Q: The target is Protein Syd: MNHSVIHALWSFSARFVDAWDQKHGSKPQSEGYLGLASPCVVQETDDVVIWQPVKRETLADFSNVEEGIGIRLHDDIKAFYAGQYCGDMTARFDGLALEIVQVWSDEDLPRLQENMLGHLLMQKRLKQNPTVFIASTQDELDVVSICNVSGEVIKERIGTQQRDVLAPDVESFLGQLVPEV

The starting minibinder is: MDLSDFFDFMPGGKFDSNVIDILELIIEALEDRDIDSAVEKIKGNDKFKTEWSRVKKFDRPNVFSLLAFLYSSEFDPDEIKSVIKEMNKLVKQ

A model of the two together, with the target as the first chain:
Amino acid sequence: MNHSVIHALWSFSARFVDAWDQKHGSKPQSEGYLGLASPCVVQETDDVVIWQPVKRETLADFSNVEEGIGIRLHDDIKAFYAGQYCGDMTARFDGLALEIVQVWSDEDLPRLQENMLGHLLMQKRLKQNPTVFIASTQDELDVVSICNVSGEVIKERIGTQQRDVLAPDVESFLGQLVPEV
Amino acid sequence: MDLSDFFDFMPGGKFDSNVIDILELIIEALEDRDIDSAVEKIKGNDKFKTEWSRVKKFDRPNVFSLLAFLYSSEFDPDEIKSVIKEMNKLVKQ
């Protein structure tokens, strides 16, 4: 597992929190996490959850996904999801607005793993190179993913083979990412 | 493979009702198996926006991969509509 990706994601998450403090004078807030228990919860009001990222004590394991699909996941894919609990984070990469997908709680981890496996099985059936999503964009048909073969970060259009390389690897991608709060 | 076998390959076996509603909207807008065009037509639809906002982020890529699989492989659009009606009944139980 690539620990430099875990560190880069944590560093970006710290920048996201700092951007919230600078612009809004608070830790990150979300309506979408109301009533959803997580280590990330700092305070819950009637309207929002105030939250912060939390490092996992034990890295999340993805051997169940690997066994289900019959291939190894790229170390950067596993590292991206293994090291922290966090809320999703709005950001910009070189003009592209996106939202970085995160695991909020241990209740979310099995759902992520199930959906990773389902997506990979579909790609195998369609004879497409395997990818794992890491961000949504403003266009519902476009996602940001890690290529399982190359480790490149790509923007891909679902239902096609159209794939644009954004960065040579996850660490580079996270280093260029700018919080947008 | 027929459409009933399709659900045996999906982990978990079922989608939330929000996902089913989105699939129905896309299929109603579908012409000539063009999923991209169908989604472009419905992006401004208030029901689509509401239901899409409720889809878990982990499920979003799978919705469109599922549609691409259904329309690139061999399934008749009328069969897909029938399967979605059946899924909708099961979700409402």

A: All structures and binding effects here are computed predictions, which only experiments could confirm.

Q: What does the first step, P61A, do?

A: It is predicted to diminish binding sharply. Pro61, in the binder's fifth helix, rests against the target's Phe133, and with alanine no reliable pose emerges. Proline's ring may supply both a snug nonpolar fit and a useful backbone constraint.

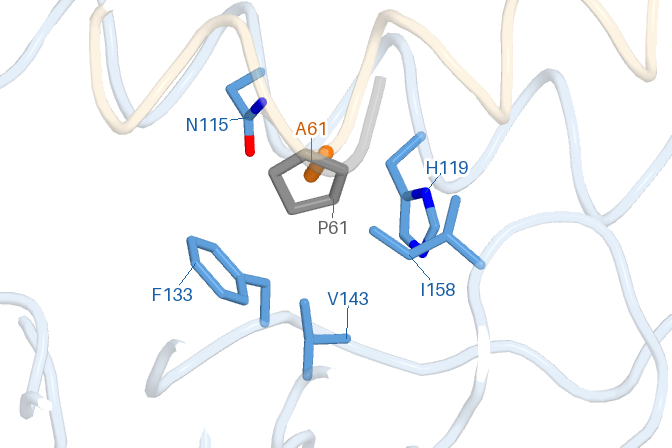
P61A near the target's Phe133 and Val143, with the old side chain gray, the new one orange and target residues blue. These views use one predicted model apiece and draw its polar contacts as dashes; the text counts only contacts that most of the models share.

Q: What about M10D, D36E and K57R together?

A: Predicted binding diminishes. The binder's loop residue Met10 grazes the target's Met122, Asp36 in helix 3 touches Leu141, and Lys57 in helix 5 forms a salt bridge with Asp88. The variant's placement is uncertain, so no single mutation can be blamed.

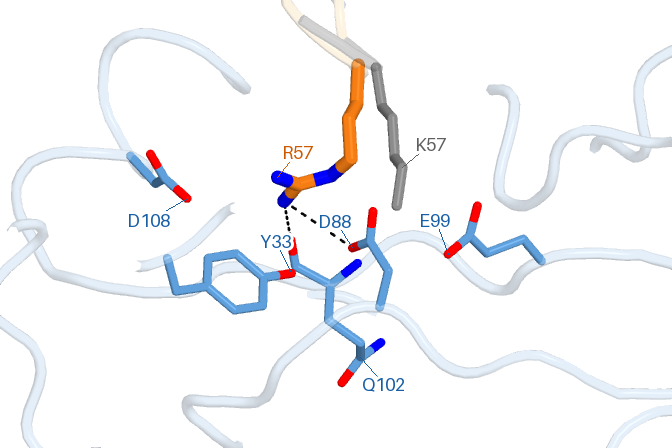
K57R beside the target's Asp88 and Glu99.

Q: And P11V, F58G and N62A?

A: These are predicted to diminish binding, leaving no dependable pose. The binder's loop residue Pro11 meets the target's Glu114, Leu117 and Gly118. In helix 5, Asn62 hydrogen-bonds to Asn115 and His119, while Phe58 nestles among Val101, Leu112, Phe133 and their neighbors. Removing that ring plausibly costs nonpolar contact, though it isn't tested alone.

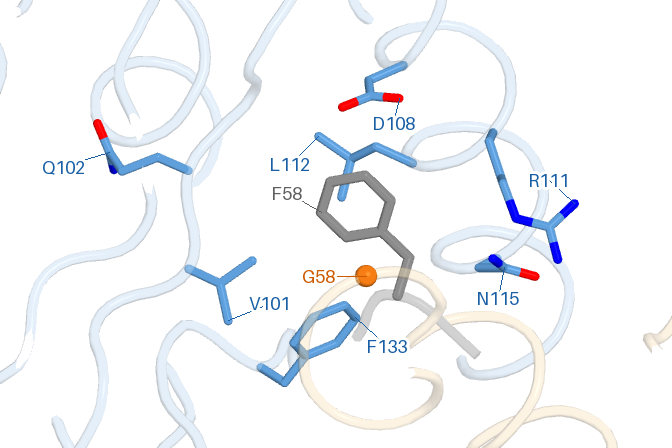
F58G, overlaid on the earlier design's pose, among the target's Val101, Leu112 and Phe133.

Q: How does N62K fare by itself?

A: Binding is predicted to diminish greatly, and the model cannot settle the binder in place. A long, charged lysine may fit poorly where asparagine bonds to the target's Asn115 and His119.

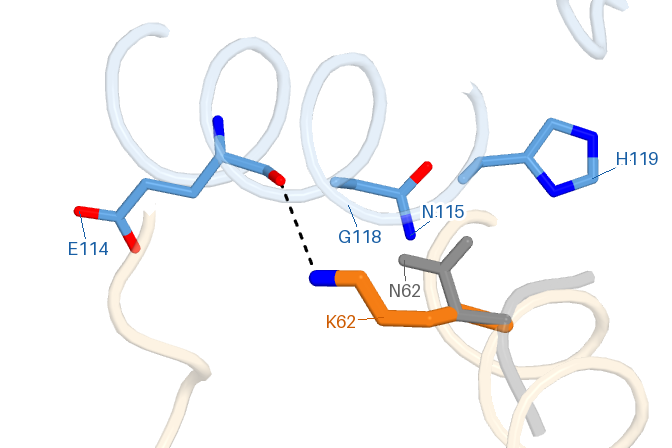
N62K near the target's Asn115 and His119.

Q: What happens with F64M?

A: It is expected to diminish binding markedly. The binder's Phe64, in helix 5, lies against the target's Leu141 and Ile158. Methionine is also nonpolar, yet yields no trustworthy pose, so hydrophobicity alone seems insufficient.

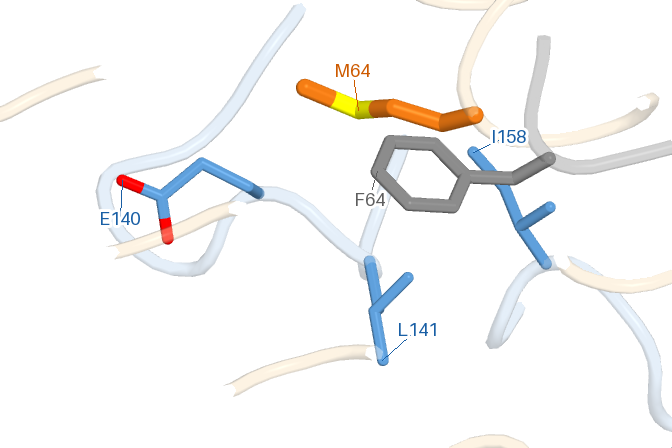
F64M beside the target's Leu141 and Ile158.

Q: What does N62D do?

A: Predicted binding diminishes steeply, with no clear placement. Aspartate keeps asparagine's size but loses its hydrogen-bond donor and adds a negative charge. Together with the lysine result, this suggests that charge is unwelcome beside the target's Asn115 and His119.

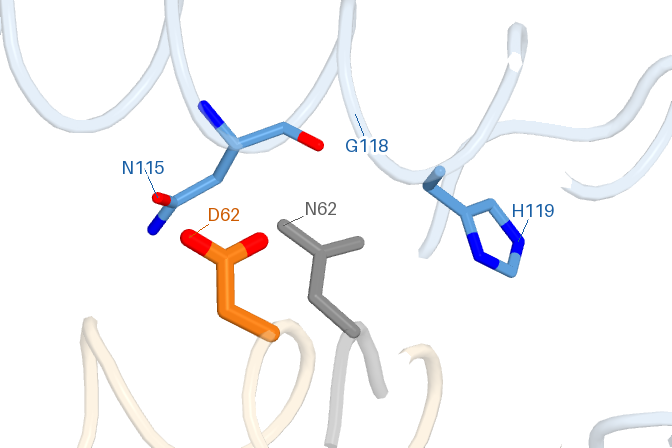
N62D near the target's Asn115, Gly118 and His119.

Q: The next step combines M1F, E40P and F64Y. What follows?

A: The trio is predicted to diminish binding severely. The binder's terminal Met1 touches the target's Arg125, and Glu40 sits near the like-charged Asp139. Proline could disrupt helix 3, and tyrosine could bring a hydroxyl against Leu141 and Ile158, but without a credible pose both are guesses.

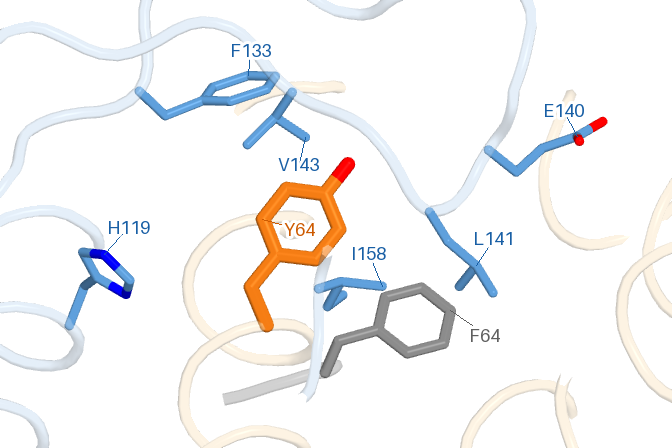
F64Y near the target's Leu141 and Ile158.

Q: What about K56R?

A: It is predicted to boost binding, and this becomes the working design. Lys56, in the loop before helix 5, leans on the target's Arg111. Arginine instead makes a salt bridge with Asp108, and its broad guanidinium group, well suited to carboxylates, probably explains the gain. Elsewhere, the binder's Pro61 picks up the target's Val143, while Glu40 and Lys43 lose their repulsion and salt bridge, respectively, with Asp139.

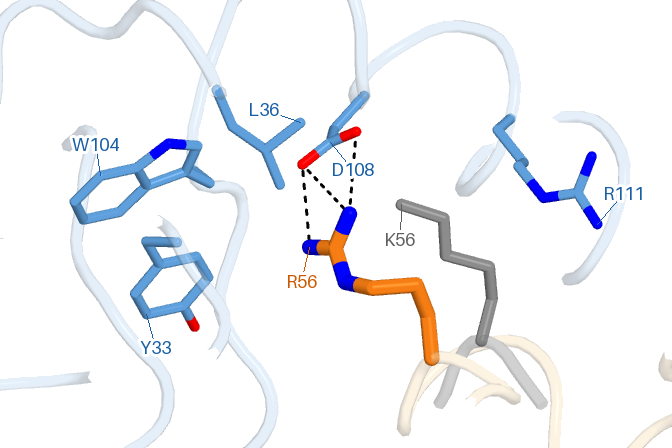
K56R near the target's Asp108 and Arg111.

Q: How do G12A, F64I and S65Q compare with that?

A: They are predicted to boost binding substantially, and all carry forward. In helix 5, Gln65 keeps serine's hydrogen bond to the target's His119 and its contact with Met122, and also reaches Ile158. Ile64 retains Ile158 but gives up Glu140 and Leu141, while the loop's Ala12 loses glycine's faint touch on Glu114.

The pose shifts, bringing the binder's Phe9, Met10 and Phe15 against the target's Leu126, Leu121 and Gly118. Wider coverage of that helix may help, but no mutation earns individual credit.

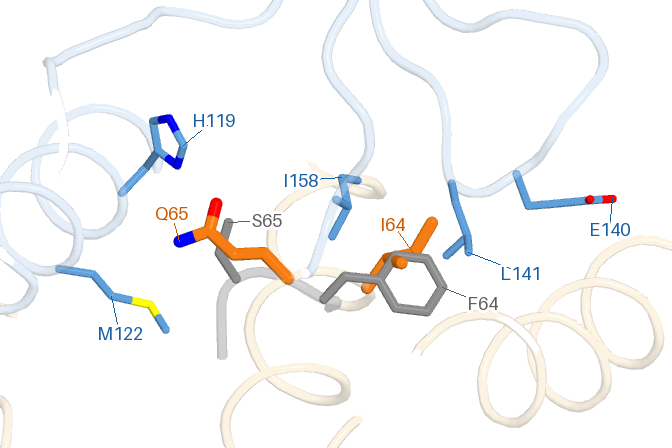
S65Q and F64I near the target's His119, Met122 and Ile158.

Q: What comes of D5E, S17P and P61I?

A: Binding is predicted to diminish heavily. Glu5, in the binder's first helix, gains a salt bridge with the target's Arg125, and position 17 in helix 2 stays out of steady contact. Ile61 keeps Phe133 but loses Val143, and the shifted pose pulls the binder's Met10 off Leu121 and Met122. The new bridge evidently cannot compensate.

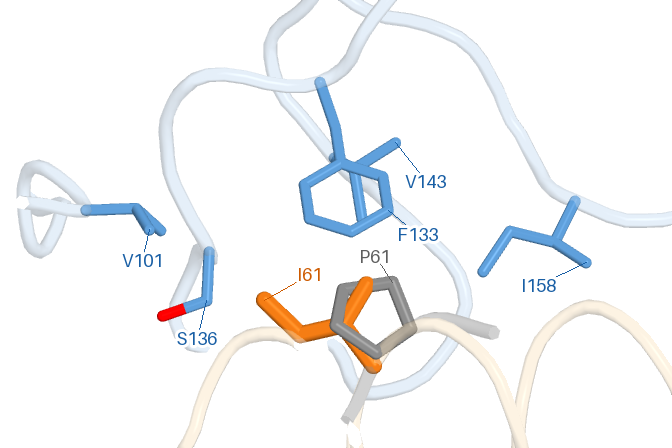
P61I, within the triple mutation, near the target's Phe133 and Val143.

Q: And P61I alone?

A: This too is predicted to diminish binding greatly. Isoleucine keeps the target's Phe133 and Val143 and adds Ser136, so local contacts don't explain the result. The binder's Phe15, however, leaves Gly118 and His119. Since alanine also fares poorly, proline's particular shape or rigidity probably matters.

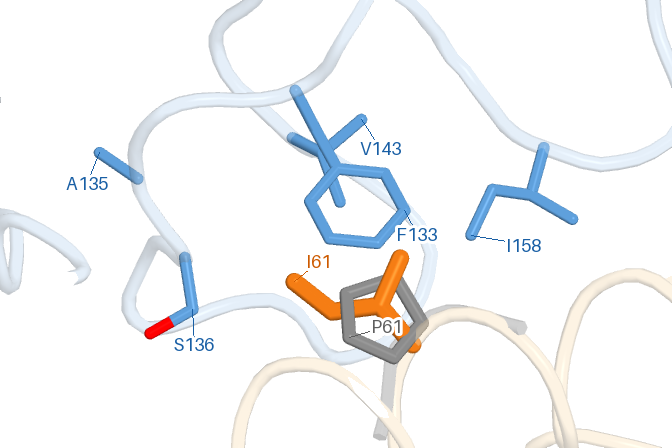
P61I beside the target's Phe133, Ser136 and Val143.

Q: What do R56V, F69W and K85P do?

A: A large drop is predicted: binding diminishes and the pose becomes uncertain. Valine cannot form Arg56's salt bridge with the target's Asp108. Tryptophan adds bulk where helix 5 meets Met122 and Leu126, and proline may distort helix 6, where Lys85 touches Glu140. Any of these could contribute.

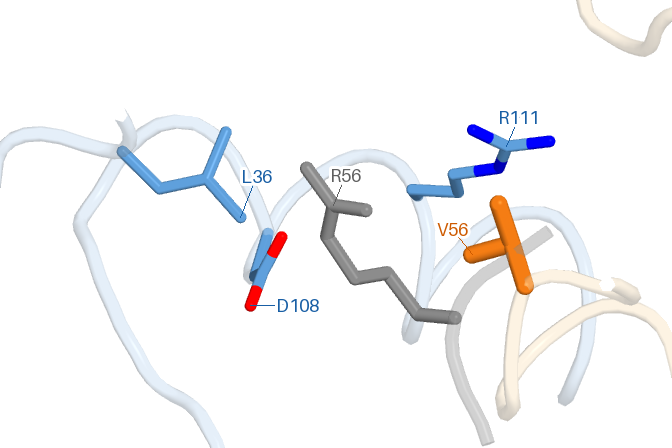
R56V near the target's Leu36, Asp108 and Arg111.

Q: How about K57P, N62I and I64A?

A: This step is predicted to boost binding, so all three helix 5 mutations join the working design. Pro57 replaces lysine's salt bridge to the target's Glu99 with close contact and still touches Asp88; proline often suits the start of a helix. Asn62 by now only brushes Asn115 and His119, whereas uncharged Ile62 sits against Asn115. Ala64 touches Leu141 as well as Ile158, so a large side chain isn't essential there.

As the pose shifts, the binder's Met1 gains the target's Met122 and Arg125, and Asp5 pairs with Arg125, although Met10 loses its grip. The gain belongs to the combination.

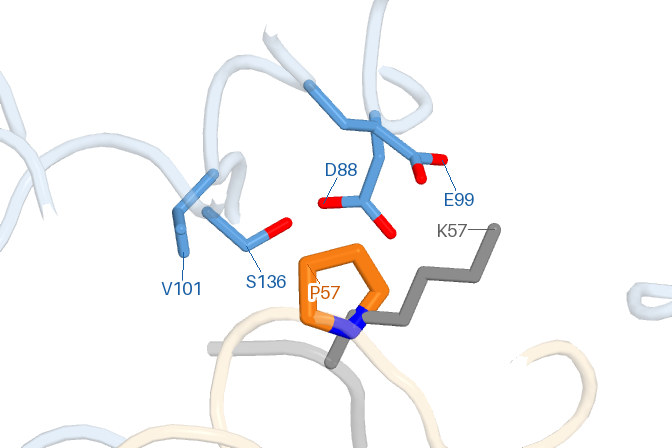
K57P near the target's Asp88 and Glu99.

Q: What is the effect of M1Q, D5Q and F6M?

A: They are expected to diminish binding. At the binder's amino end, Met1 lies across the target's Met122, Arg125 and Leu126, whereas Gln1 just skims Leu126. Gln5 trades the Arg125 salt bridge for a hydrogen bond involving backbone. Met6 keeps Met122 and adds Leu126, apparently too little to offset the lost nonpolar contact and charge pairing.

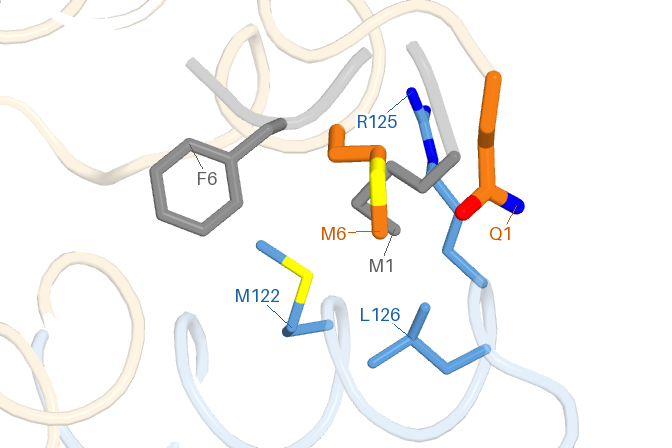
F6M and M1Q near the target's Met122, Arg125 and Leu126.

Q: What about W52Y, F58D and S72Y?

A: Predicted binding diminishes a great deal. Tyr52 in helix 4 preserves contact with the target's Glu140, and Tyr72 in helix 5 gains only a light touch on Gly159. Asp58 bridges to Arg111 but loses phenylalanine's packing against Asp108, Arg111 and Leu112, and the binder's Ala12 and Gly13 release Glu114. Losing the ring is a plausible cause, though again not isolated.

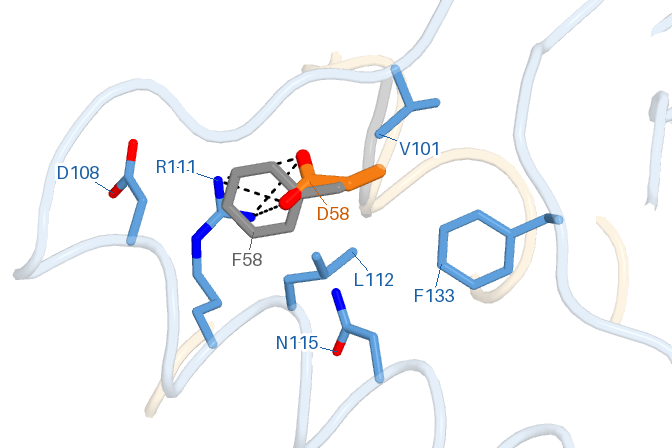
F58D among the target's Asp108, Arg111 and Leu112.

Q: And F9V, G13A and A64V?

A: These are predicted to diminish binding strongly. Phe9, in the binder's first helix, covers the target's Leu121, Met122 and Arg125, while the shorter valine makes no lasting contact. The loop's Ala13 loses glycine's backbone hydrogen bond to Glu114. Val64 keeps Leu141 and Ile158, but the pose shifts and the binder's Met1 leaves Met122 and Arg125. The damage may therefore lie near the binder's amino end.

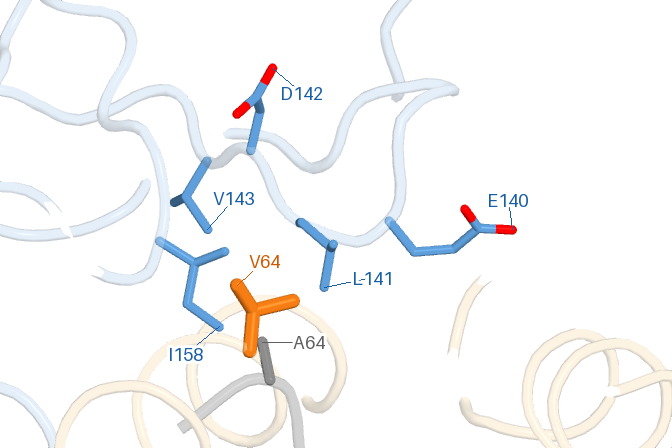
A64V beside the target's Leu141 and Ile158.

Q: Which design is best overall?

A: The one carrying G12A, K56R, K57P, N62I, F64A and S65Q. It has a confidently modelled interface and is predicted to bind far better than the start: MDLSDFFDFMPAGKFDSNVIDILELIIEALEDRDIDSAVEKIKGNDKFKTEWSRVRPFDRPIVAQLLAFLYSSEFDPDEIKSVIKEMNKLVKQ

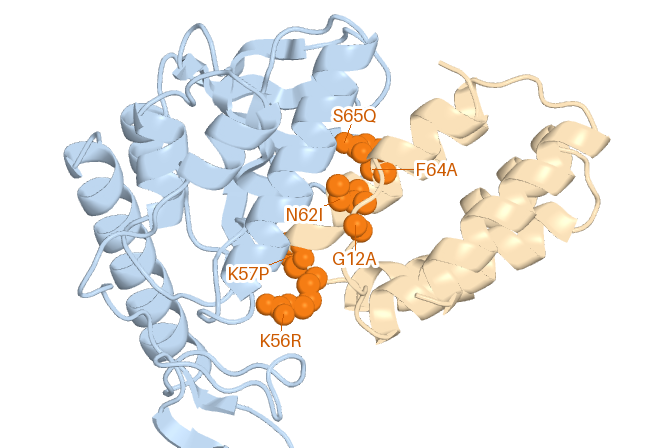
The final complex, with the target pale blue, the binder pale orange and side chains that differ from the start as orange spheres.

Q: What does this target want from a binder?

A: The predictions favor an interface built around helix 5. The clearest single-mutation evidence supports binder Pro61 against the target's Phe133 and Val143, and Arg56 paired with Asp108.

Combined mutations suggest keeping an aromatic ring at binder position 58 by the target's Leu112, proline at 57, uncharged isoleucine at 62, and glutamine at 65 reaching His119, Met122 and Ile158. Position 64 accepts alanine or isoleucine in the right company, though methionine alone fares badly. A second patch favors nonpolar Met1 and Phe9 over the target's Met122 and Arg125, acidic Asp5 beside Arg125, and a loop whose backbone reaches Glu114.

The predictions argue against replacing Pro61, putting a charge at 62, stripping the rings from 9 or 58, and counting on a new salt bridge to make up for lost packing.